# Tuning a minibinder against a green algal proteasome beta subunit

The starting design was an acidic, 81-residue minibinder that laid its second and third helices against a mostly helical patch of its target, a proteasome beta subunit from Chlorophyta.

Target sequence: MDFFVGIKGKDFVLVCSDTSASQSIISIKQDEDKIVPIDDHKVFCIAGEAGDRVNFSEYIIANVRLYALRNGTELNTKSIANYTRGELATALRSSPYHCNLLLAGYDKETGPSLYWLDYLATLSKVNTGGTGYGSYFTLSLFDKMWHPDLTLDEAVAMIDAGIAEVKKRLVVAPPHYILKVVDKDGVRVVKTV

Starting binder: QVEEAIALLEELKGFRPSDKDEFNDLVKEAIDLLFDMMQEADDEDELDEVDELFDKLEDIKLEFAEKEEEEEEEEDDDDDN

Structure prediction before any mutation:
């Protein structure tokens, strides 16, 4: 069970994941960093079937990184989002990747962006988003709290409130979480819970 | 760019398994071109065109893999006889 949420602010995107790794019902790792780097300014959060998550993310990221190496420039967040949607759509014609994604990025010319994708190749550019189990409890809360001039401290407080709501409502909630900011300076950890 | 991409994909269709290294190199060039097109796309129609070309590229790669399997089966049959 994976929990991912993201919040786009004025000049950043804040993403949060749980850090629990399991195989079936047995915990393998308690502080797994599930936020997958694409490049210095872009990350994926991927929920769904474990094999599909790894196979799909590695495939997308390998091609994105190869382009950057061959051409000396990084793909922008919009292009990665649309490429990812296209690959999900192609997979639907044969063997779908059963995974849902958040894509958070910062581009020099266009600033921060947050995209939500599902395995049916739905793509939405959003200000708040979530995937995995706990997102049902947090997104309506985030809709009420979000505003276009949101500061990083306010976004962290929003995620803290979301985590508290998840822990309150779920019998078996993930115990630990990591928060990362994506901004002009790149990707960094801002808090662990 | 669309015309260039279509020509590149048609060239890829003609490769035989014996030319695998050259096929793979040209696939990388095709992917680069499709990504350049995606970076420059201004609207959903242009993005859809690139998506269709990526889909065609995937089909070409699968067809090449099928040709590889067919040649391996023929070699195995000949060795048995």
């Amino acid at each position: 069970m994976d929990f991912f949420v993201g919040i786009k602010g004025k000049d950043f995107v804040l993403v949060c994941s749980d850090t629990s790794a399991s195989q079936s019902i047995i915990s393998i790792k308690q502080d797994e960093d599930k936020i997958v780097p694409i490049d210095d300014h872009k990350v994926f959060c991927i929920a769904g079937e474990a094999g599909d998550r790894v196979n799909f993310s590695e495939y997308i990221i390998a091609n994105v990184r190869l382009y950057a190496l061959r051409n000396g420039t990084e793909l922008n967040t919009k292009s990665i989002a649309n490429y990812t949607r296209g690959e999900l759509a192609t997979a639907l014609r044969s063997s779908p990747y059963h995974c849902n994604l958040l894509l958070a990025g910062y581009d020099k010319e266009t600033g921060p962006s947050l995209y939500w994708l599902d395995y049916l190749a739905t793509l939405s550019k959003v200000n708040t988003g979530g995937t995995g189990y706990g997102s049902y409890f947090t997104l309506s809360l985030f809709d009420k709290m979000w505003h276009p001039d949101l500061t990083l401290d306010e976004a962290v407080a929003m995620i803290d409130a979301g985590i508290a709501e998840v822990k309150k409502r779920l019998v078996v909630a993930p115990p630990h979480y990591i928060l990362k900011v994506v901004d002009k300076d790149g990707v960094r950890v801002v808090k662990t819970v | 760019q669309v015309e260039e991409a279509i020509a590149l994909l048609e060239e890829l269709k003609g490769f035989r398994p014996s030319d695998k290294d050259e096929f793979n190199d040209l696939v990388k060039e095709a992917i680069d071109l499709l990504f350049d097109m995606m970076q420059e796309a201004d609207d959903e129609d242009e993005l859809d065109e690139v998506d269709e070309l990526f889909d065609k590229l995937e089909d070409i790669k699968l067809e090449f893999a099928e040709k590889e399997e067919e040649e391996e089966e023929e070699e195995d049959d000949d060795d048995d006889n």

All structures and binding outcomes here were model predictions, so experiments might show something different.

On binder helix 2, Phe35 and Met38 packed into a surface that included target Tyr67, Leu75 and Tyr83, with polar contacts from binder Asp32, Asp36 and Gln39 around them. Helix 3 ran along the target from Asn82 to Thr90. Each variant was built on the best design so far, the incumbent, and compared with it. All mutations were in the binder.

## The contact faces of helices 2 and 3

The first variant combined p.Asp32Gln and p.Gln39Asn. Binder Asp32 had formed a salt bridge with target Arg70 and a hydrogen bond with Asn71, while binder Gln39 had hydrogen-bonded to the target's Glu74 backbone, Asn76 and Ser79. The binder with this pair was predicted to be a far weaker hit than the incumbent. It could not be placed reliably, so there were no new contacts to inspect. Removing the charge opposite Arg70 may have hurt, but the two mutations were not separated.

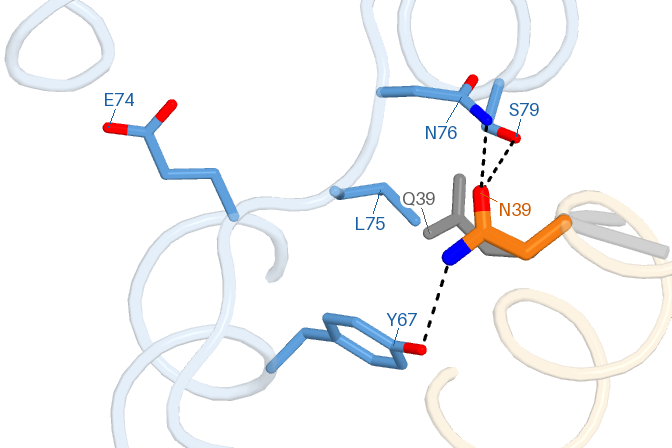
The site of p.Gln39Asn, with the old side chain in gray, the new one in orange, and target Tyr67, Glu74, Leu75, Asn76 and Ser79 in blue. The close-ups each come from a single predicted structure, whose polar contacts are dashed; only those that persist from model to model count as bonds in the text.

Next came p.Phe35Tyr with p.Leu47Ile. Binder Phe35 had nestled among target Asn63, Tyr67, Leu75 and Tyr83, and binder Leu47 had rested against target Asn82. Once both were introduced, the modelled binder held the target far more loosely, and its position became uncertain. A buried hydroxyl needs a hydrogen-bond partner, and isoleucine branches closer to the backbone than leucine, so either seemingly conservative change could have spoiled the fit.

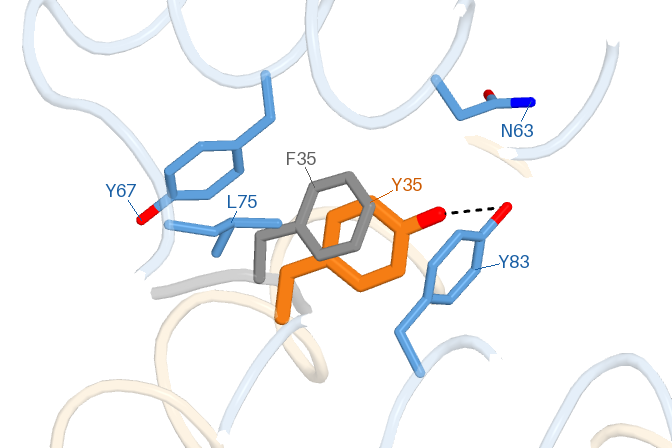
Binder mutation p.Phe35Tyr among target Asn63, Tyr67, Leu75 and Tyr83.

Another variant paired p.Asp32Trp with p.Met38Asn, replacing the partner of target Arg70 and a methionine that had lain across target Ser79, Asn82 and Tyr83. The computed result was far weaker binding, with no dependable arrangement of the complex. Trading a salt bridge for a bulky ring and shortening a nonpolar packing residue were both plausible causes.

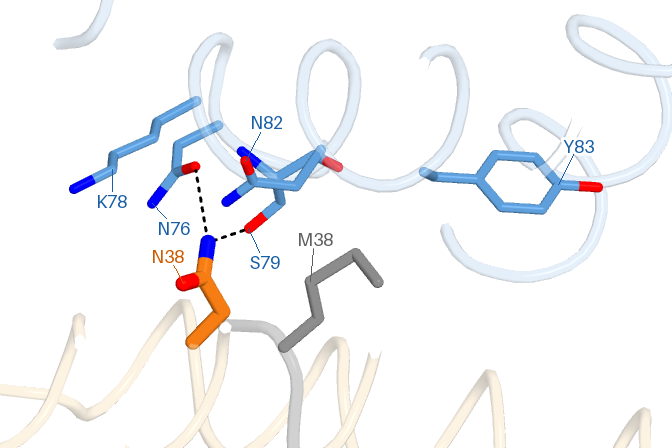
Binder mutation p.Met38Asn with target Asn76, Lys78, Ser79, Asn82 and Tyr83.

On helix 3, p.Phe54Val was tried with p.Asp55Leu. The phenylalanine had leaned on target Tyr83, and the aspartate had hydrogen-bonded to target Thr90. With these mutations, the binder was expected to bind far less avidly. No trustworthy placement emerged to show which mutation mattered, and the starting design remained the incumbent.

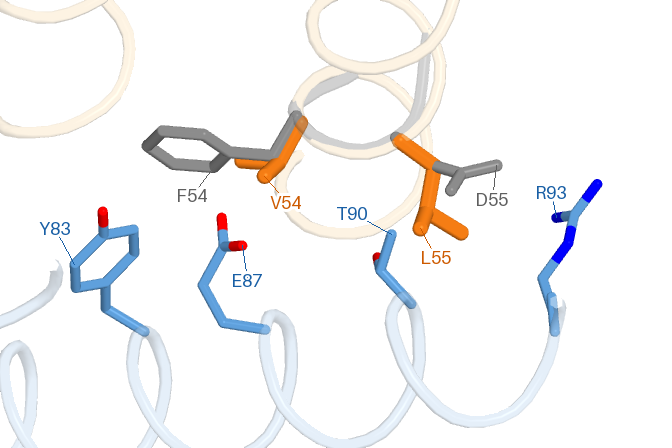
Mutations p.Phe54Val and p.Asp55Leu, laid onto the earlier design's pose, near target Tyr83, Glu87, Thr90 and Arg93.

The next pair was p.Ile31Leu and p.Asp51Asn. Binder Ile31 had made no lasting contact, whereas binder Asp51 had formed a salt bridge with target Arg85. With both in place, predicted binding improved, and this variant became the incumbent. The new leucine only grazed target Asn63 and Tyr83, as the asparagine did target Asn82 and Arg85. Elsewhere, binder Phe54 gained packing against target Gly86 and Glu87, and binder Glu58 came close to that same glutamate. Helix 3 may have settled more snugly, though neither mutation could be credited alone.

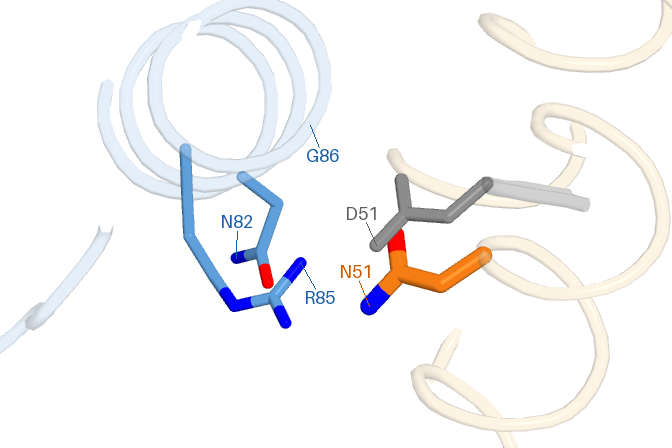
Binder mutation p.Asp51Asn beside target Asn82, Arg85 and Gly86.

The mutation p.Glu58Asn replaced a glutamate that had touched target Thr90 while sitting near the negative charge of target Glu87. The binder ended up binding better in the model, and the mutation was carried forward. Binder Asn58 kept the packing against Thr90 and added a hydrogen bond to it. The neutral amide probably relieved charge repulsion while giving the threonine a polar partner.

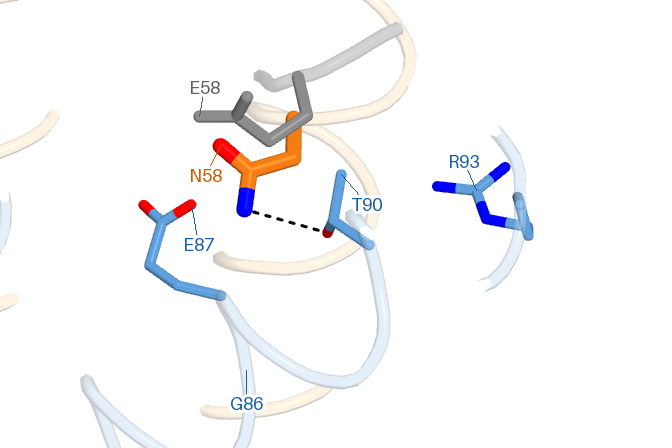
Binder mutation p.Glu58Asn with target Gly86, Glu87, Thr90 and Arg93.

Then p.Gln39Val was combined with p.Asp55Lys. Binder Gln39 had been hydrogen-bonded to the target's Glu74 to Asn76 loop and to Ser79, and binder Asp55 had by now paired with target Arg85. This binder was a far weaker predicted hit than the incumbent. The valine merely brushed target Leu75 and Ser79, while the lysine lay against target Thr90 and the similarly charged Arg93. Some contacts appeared elsewhere, but binder Ala41 and Leu47 let go of target Lys78, and binder Asn51 lost a hydrogen bond to target Asn82. Both charge repulsion and valine's lack of a hydrogen-bonding side chain could have contributed.

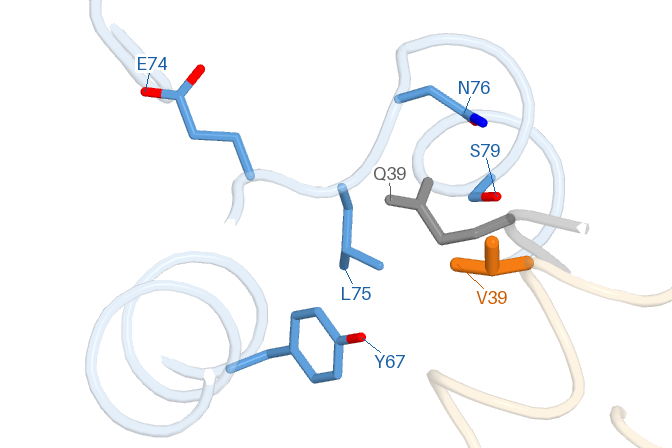
Binder mutation p.Gln39Val with target Tyr67, Glu74, Leu75, Asn76 and Ser79.

## Helix 2 along target Asn63 to Ser79

The mutation p.Asp36Leu removed an aspartate that had touched and hydrogen-bonded to target Tyr67. Once it was made, the binder was predicted to bind about as before, so the incumbent stayed. The leucine made only glancing contact with the tyrosine, suggesting that the original hydrogen bond was worth little, perhaps because water could replace it.

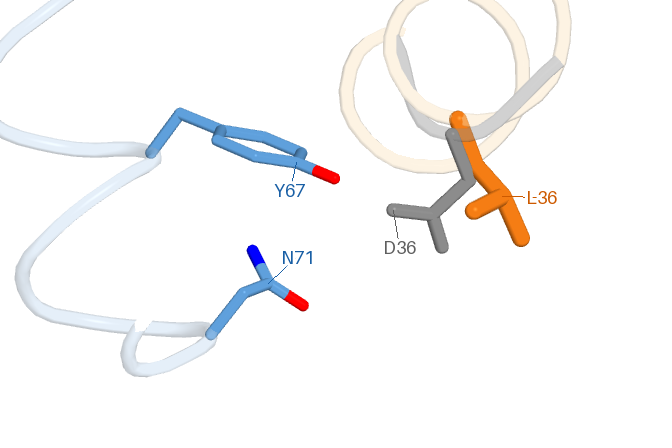
Binder mutation p.Asp36Leu beside target Tyr67 and Asn71.

Two turns earlier in the helix, p.Lys28Arg changed a lysine that had no consistent contact with the target. Computed binding was tighter, and this variant became the incumbent. Binder Arg28 hydrogen-bonded to the backbone and side chain of target Asn63 and lay against target Leu66 and Arg70. Binder Asp32 lost its packing against Arg70 but kept the salt bridge, and it gained contact with target Tyr67 and a hydrogen bond to Asn71. Arginine's reach and broad hydrogen-bonding head apparently outweighed the nearness of another positive charge, which Asp32 may have helped offset.

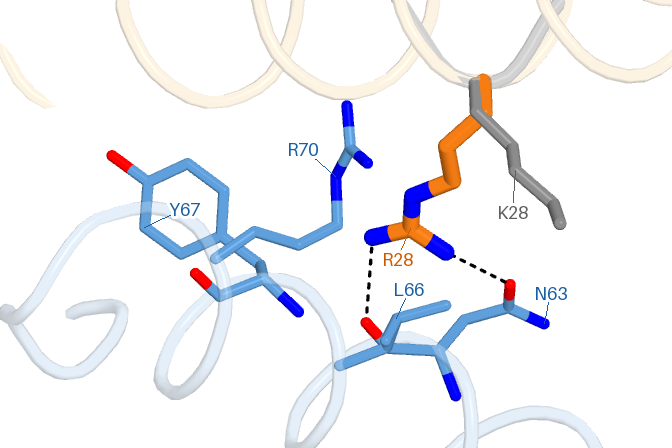
Binder mutation p.Lys28Arg with target Asn63, Leu66, Tyr67 and Arg70.

Next, p.Gln39Asn was tried alone, shortening the side chain that had engaged the target loop and Ser79. With it, the binder was expected to bind much as before, and glutamine was retained. The asparagine still hydrogen-bonded to the target's Glu74 backbone, Asn76 and Ser79, so either amide seemed to serve. That cast suspicion on p.Asp32Gln in the first variant, although the surrounding design had since changed.

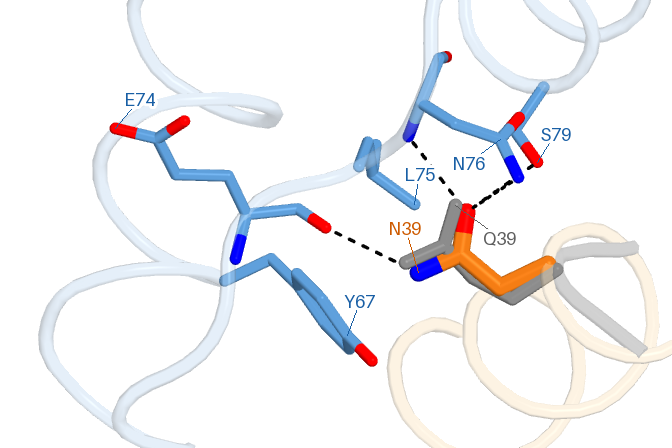
Binder mutation p.Gln39Asn facing target Tyr67, Glu74, Leu75, Asn76 and Ser79.

## Helix 3 and the surface around target Tyr83

The mutation p.Glu75Gly fell in the binder's acidic C-terminal stretch, where the glutamate had no regular target partner. With glycine in place, modelled binding was about the same, and the change was not kept. Glycine likewise stayed clear of the target. The salt bridge between binder Asp55 and target Arg85 disappeared, hinting that it was dispensable.

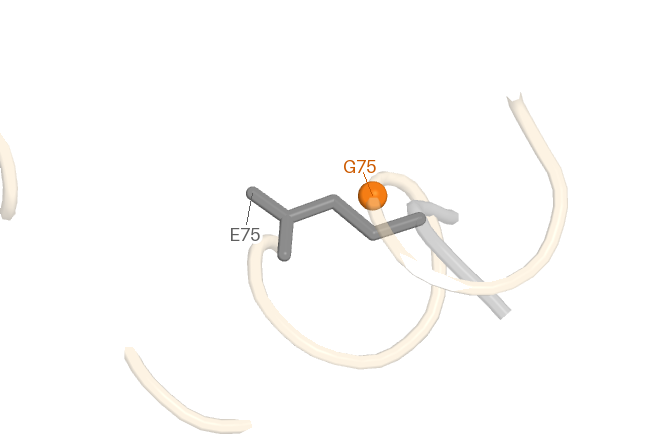
Binder mutation p.Glu75Gly, with no target residue near enough to be drawn.

The mutation p.Phe54Leu replaced the ring that had covered target Tyr83, Gly86 and Glu87. The binder ended up with about the same predicted affinity, leaving the incumbent in place. Of those partners, leucine kept only Tyr83, but binder Leu31 and Leu62 gained packing against target Tyr83 and Thr90, respectively, which may have compensated.

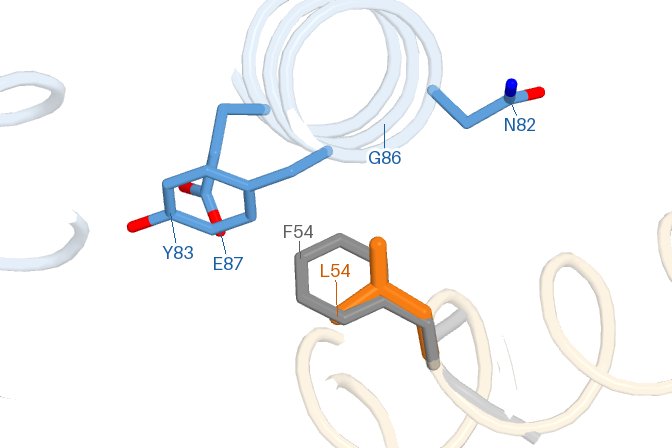
Binder mutation p.Phe54Leu with target Asn82, Tyr83, Gly86 and Glu87.

Further along, p.Asp59Ser removed an aspartate that had formed a salt bridge with target Arg93. The resulting binder was a comparable hit in the predictions and was not taken forward. Serine hydrogen-bonded to the same arginine, so a neutral polar contact appeared sufficient.

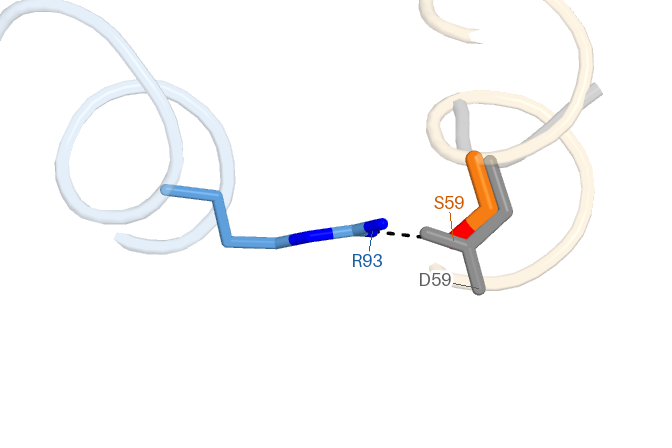
Binder mutation p.Asp59Ser beside target Arg93.

With p.Phe54Asn, a small polar side chain replaced the ring lying over target Tyr83, Gly86 and Glu87. After the swap, the modelled binder held on about as before, and the incumbent was unchanged. Asparagine only skimmed those residues, while binder Leu31 gained packing against target Asn63 and Tyr83. The ring therefore seemed less important in this background than its contacts suggested. Binder Asp55 became the likelier suspect in the earlier p.Phe54Val and p.Asp55Leu pair, but valine was never tested alone.

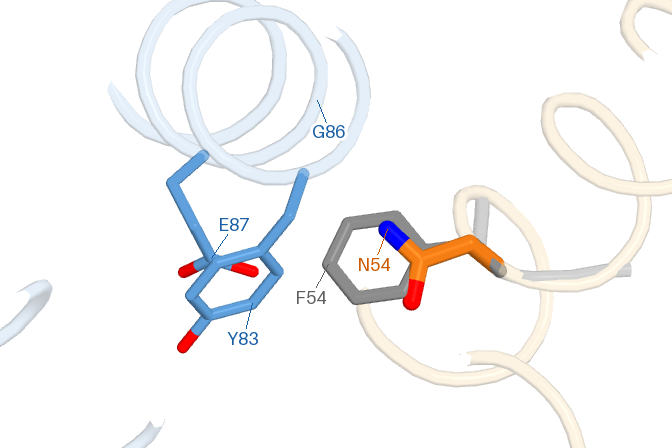
Binder mutation p.Phe54Asn with target Tyr83, Gly86 and Glu87.

Back on helix 2, p.Met38Asn was tried by itself. The methionine had spanned target Ser79, Asn82 and Tyr83, with its backbone hydrogen-bonded to target Lys78. Computed binding was weaker, so methionine stayed. Asparagine touched only Ser79 and hydrogen-bonded to its backbone. Binder Phe54 also lost contact with target Gly86 and Glu87, and binder Asp55 lost its salt bridge. The short amide probably could not fill the space that methionine had occupied.

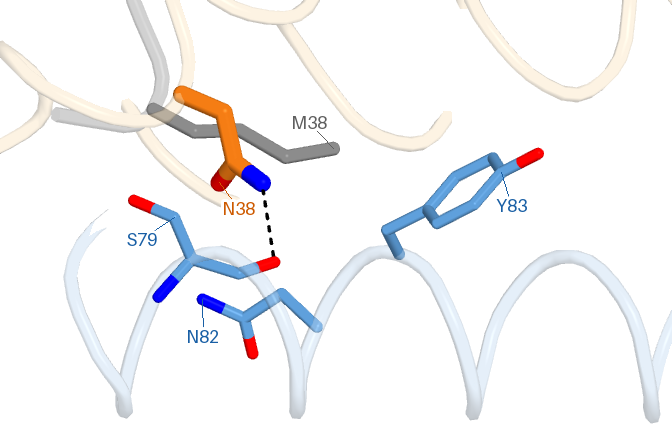
Binder mutation p.Met38Asn against target Ser79, Asn82 and Tyr83.

## The whole interface

The best design carried p.Lys28Arg, p.Ile31Leu, p.Asp51Asn and p.Glu58Asn. It was predicted to bind far better than the starting design, with a confidently modelled interface.

Final binder: QVEEAIALLEELKGFRPSDKDEFNDLVREALDLLFDMMQEADDEDELDEVNELFDKLNDIKLEFAEKEEEEEEEEDDDDDN

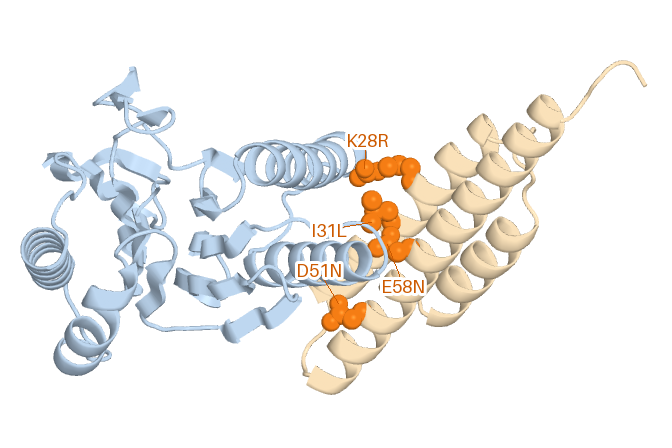
The whole final complex, with the target in pale blue, the binder in pale orange, and side chains that differ from the start as orange spheres.

The single mutations gave the clearest advice. The predictions favored arginine at binder position 28 to reach target Asn63, a long nonpolar side chain at 38 against target Asn82 and Tyr83, and a neutral hydrogen-bonding residue at 58 facing target Thr90. Either amide suited binder position 39 at the target loop. Binder Leu31 and Asn51 were favored as a pair, and the case for keeping Asp32, Phe35, Leu47 and Asp55 rested only on double mutants. Binder positions 36, 54, 59 and 75 tolerated the single changes tried.

The predictions argued against putting an acid beside target Glu87 or a short polar residue in place of binder Met38. More tentatively, they disfavored removing the acid opposite target Arg70, giving up the hydrogen bonds to the target loop, and placing a positive charge near target Arg93.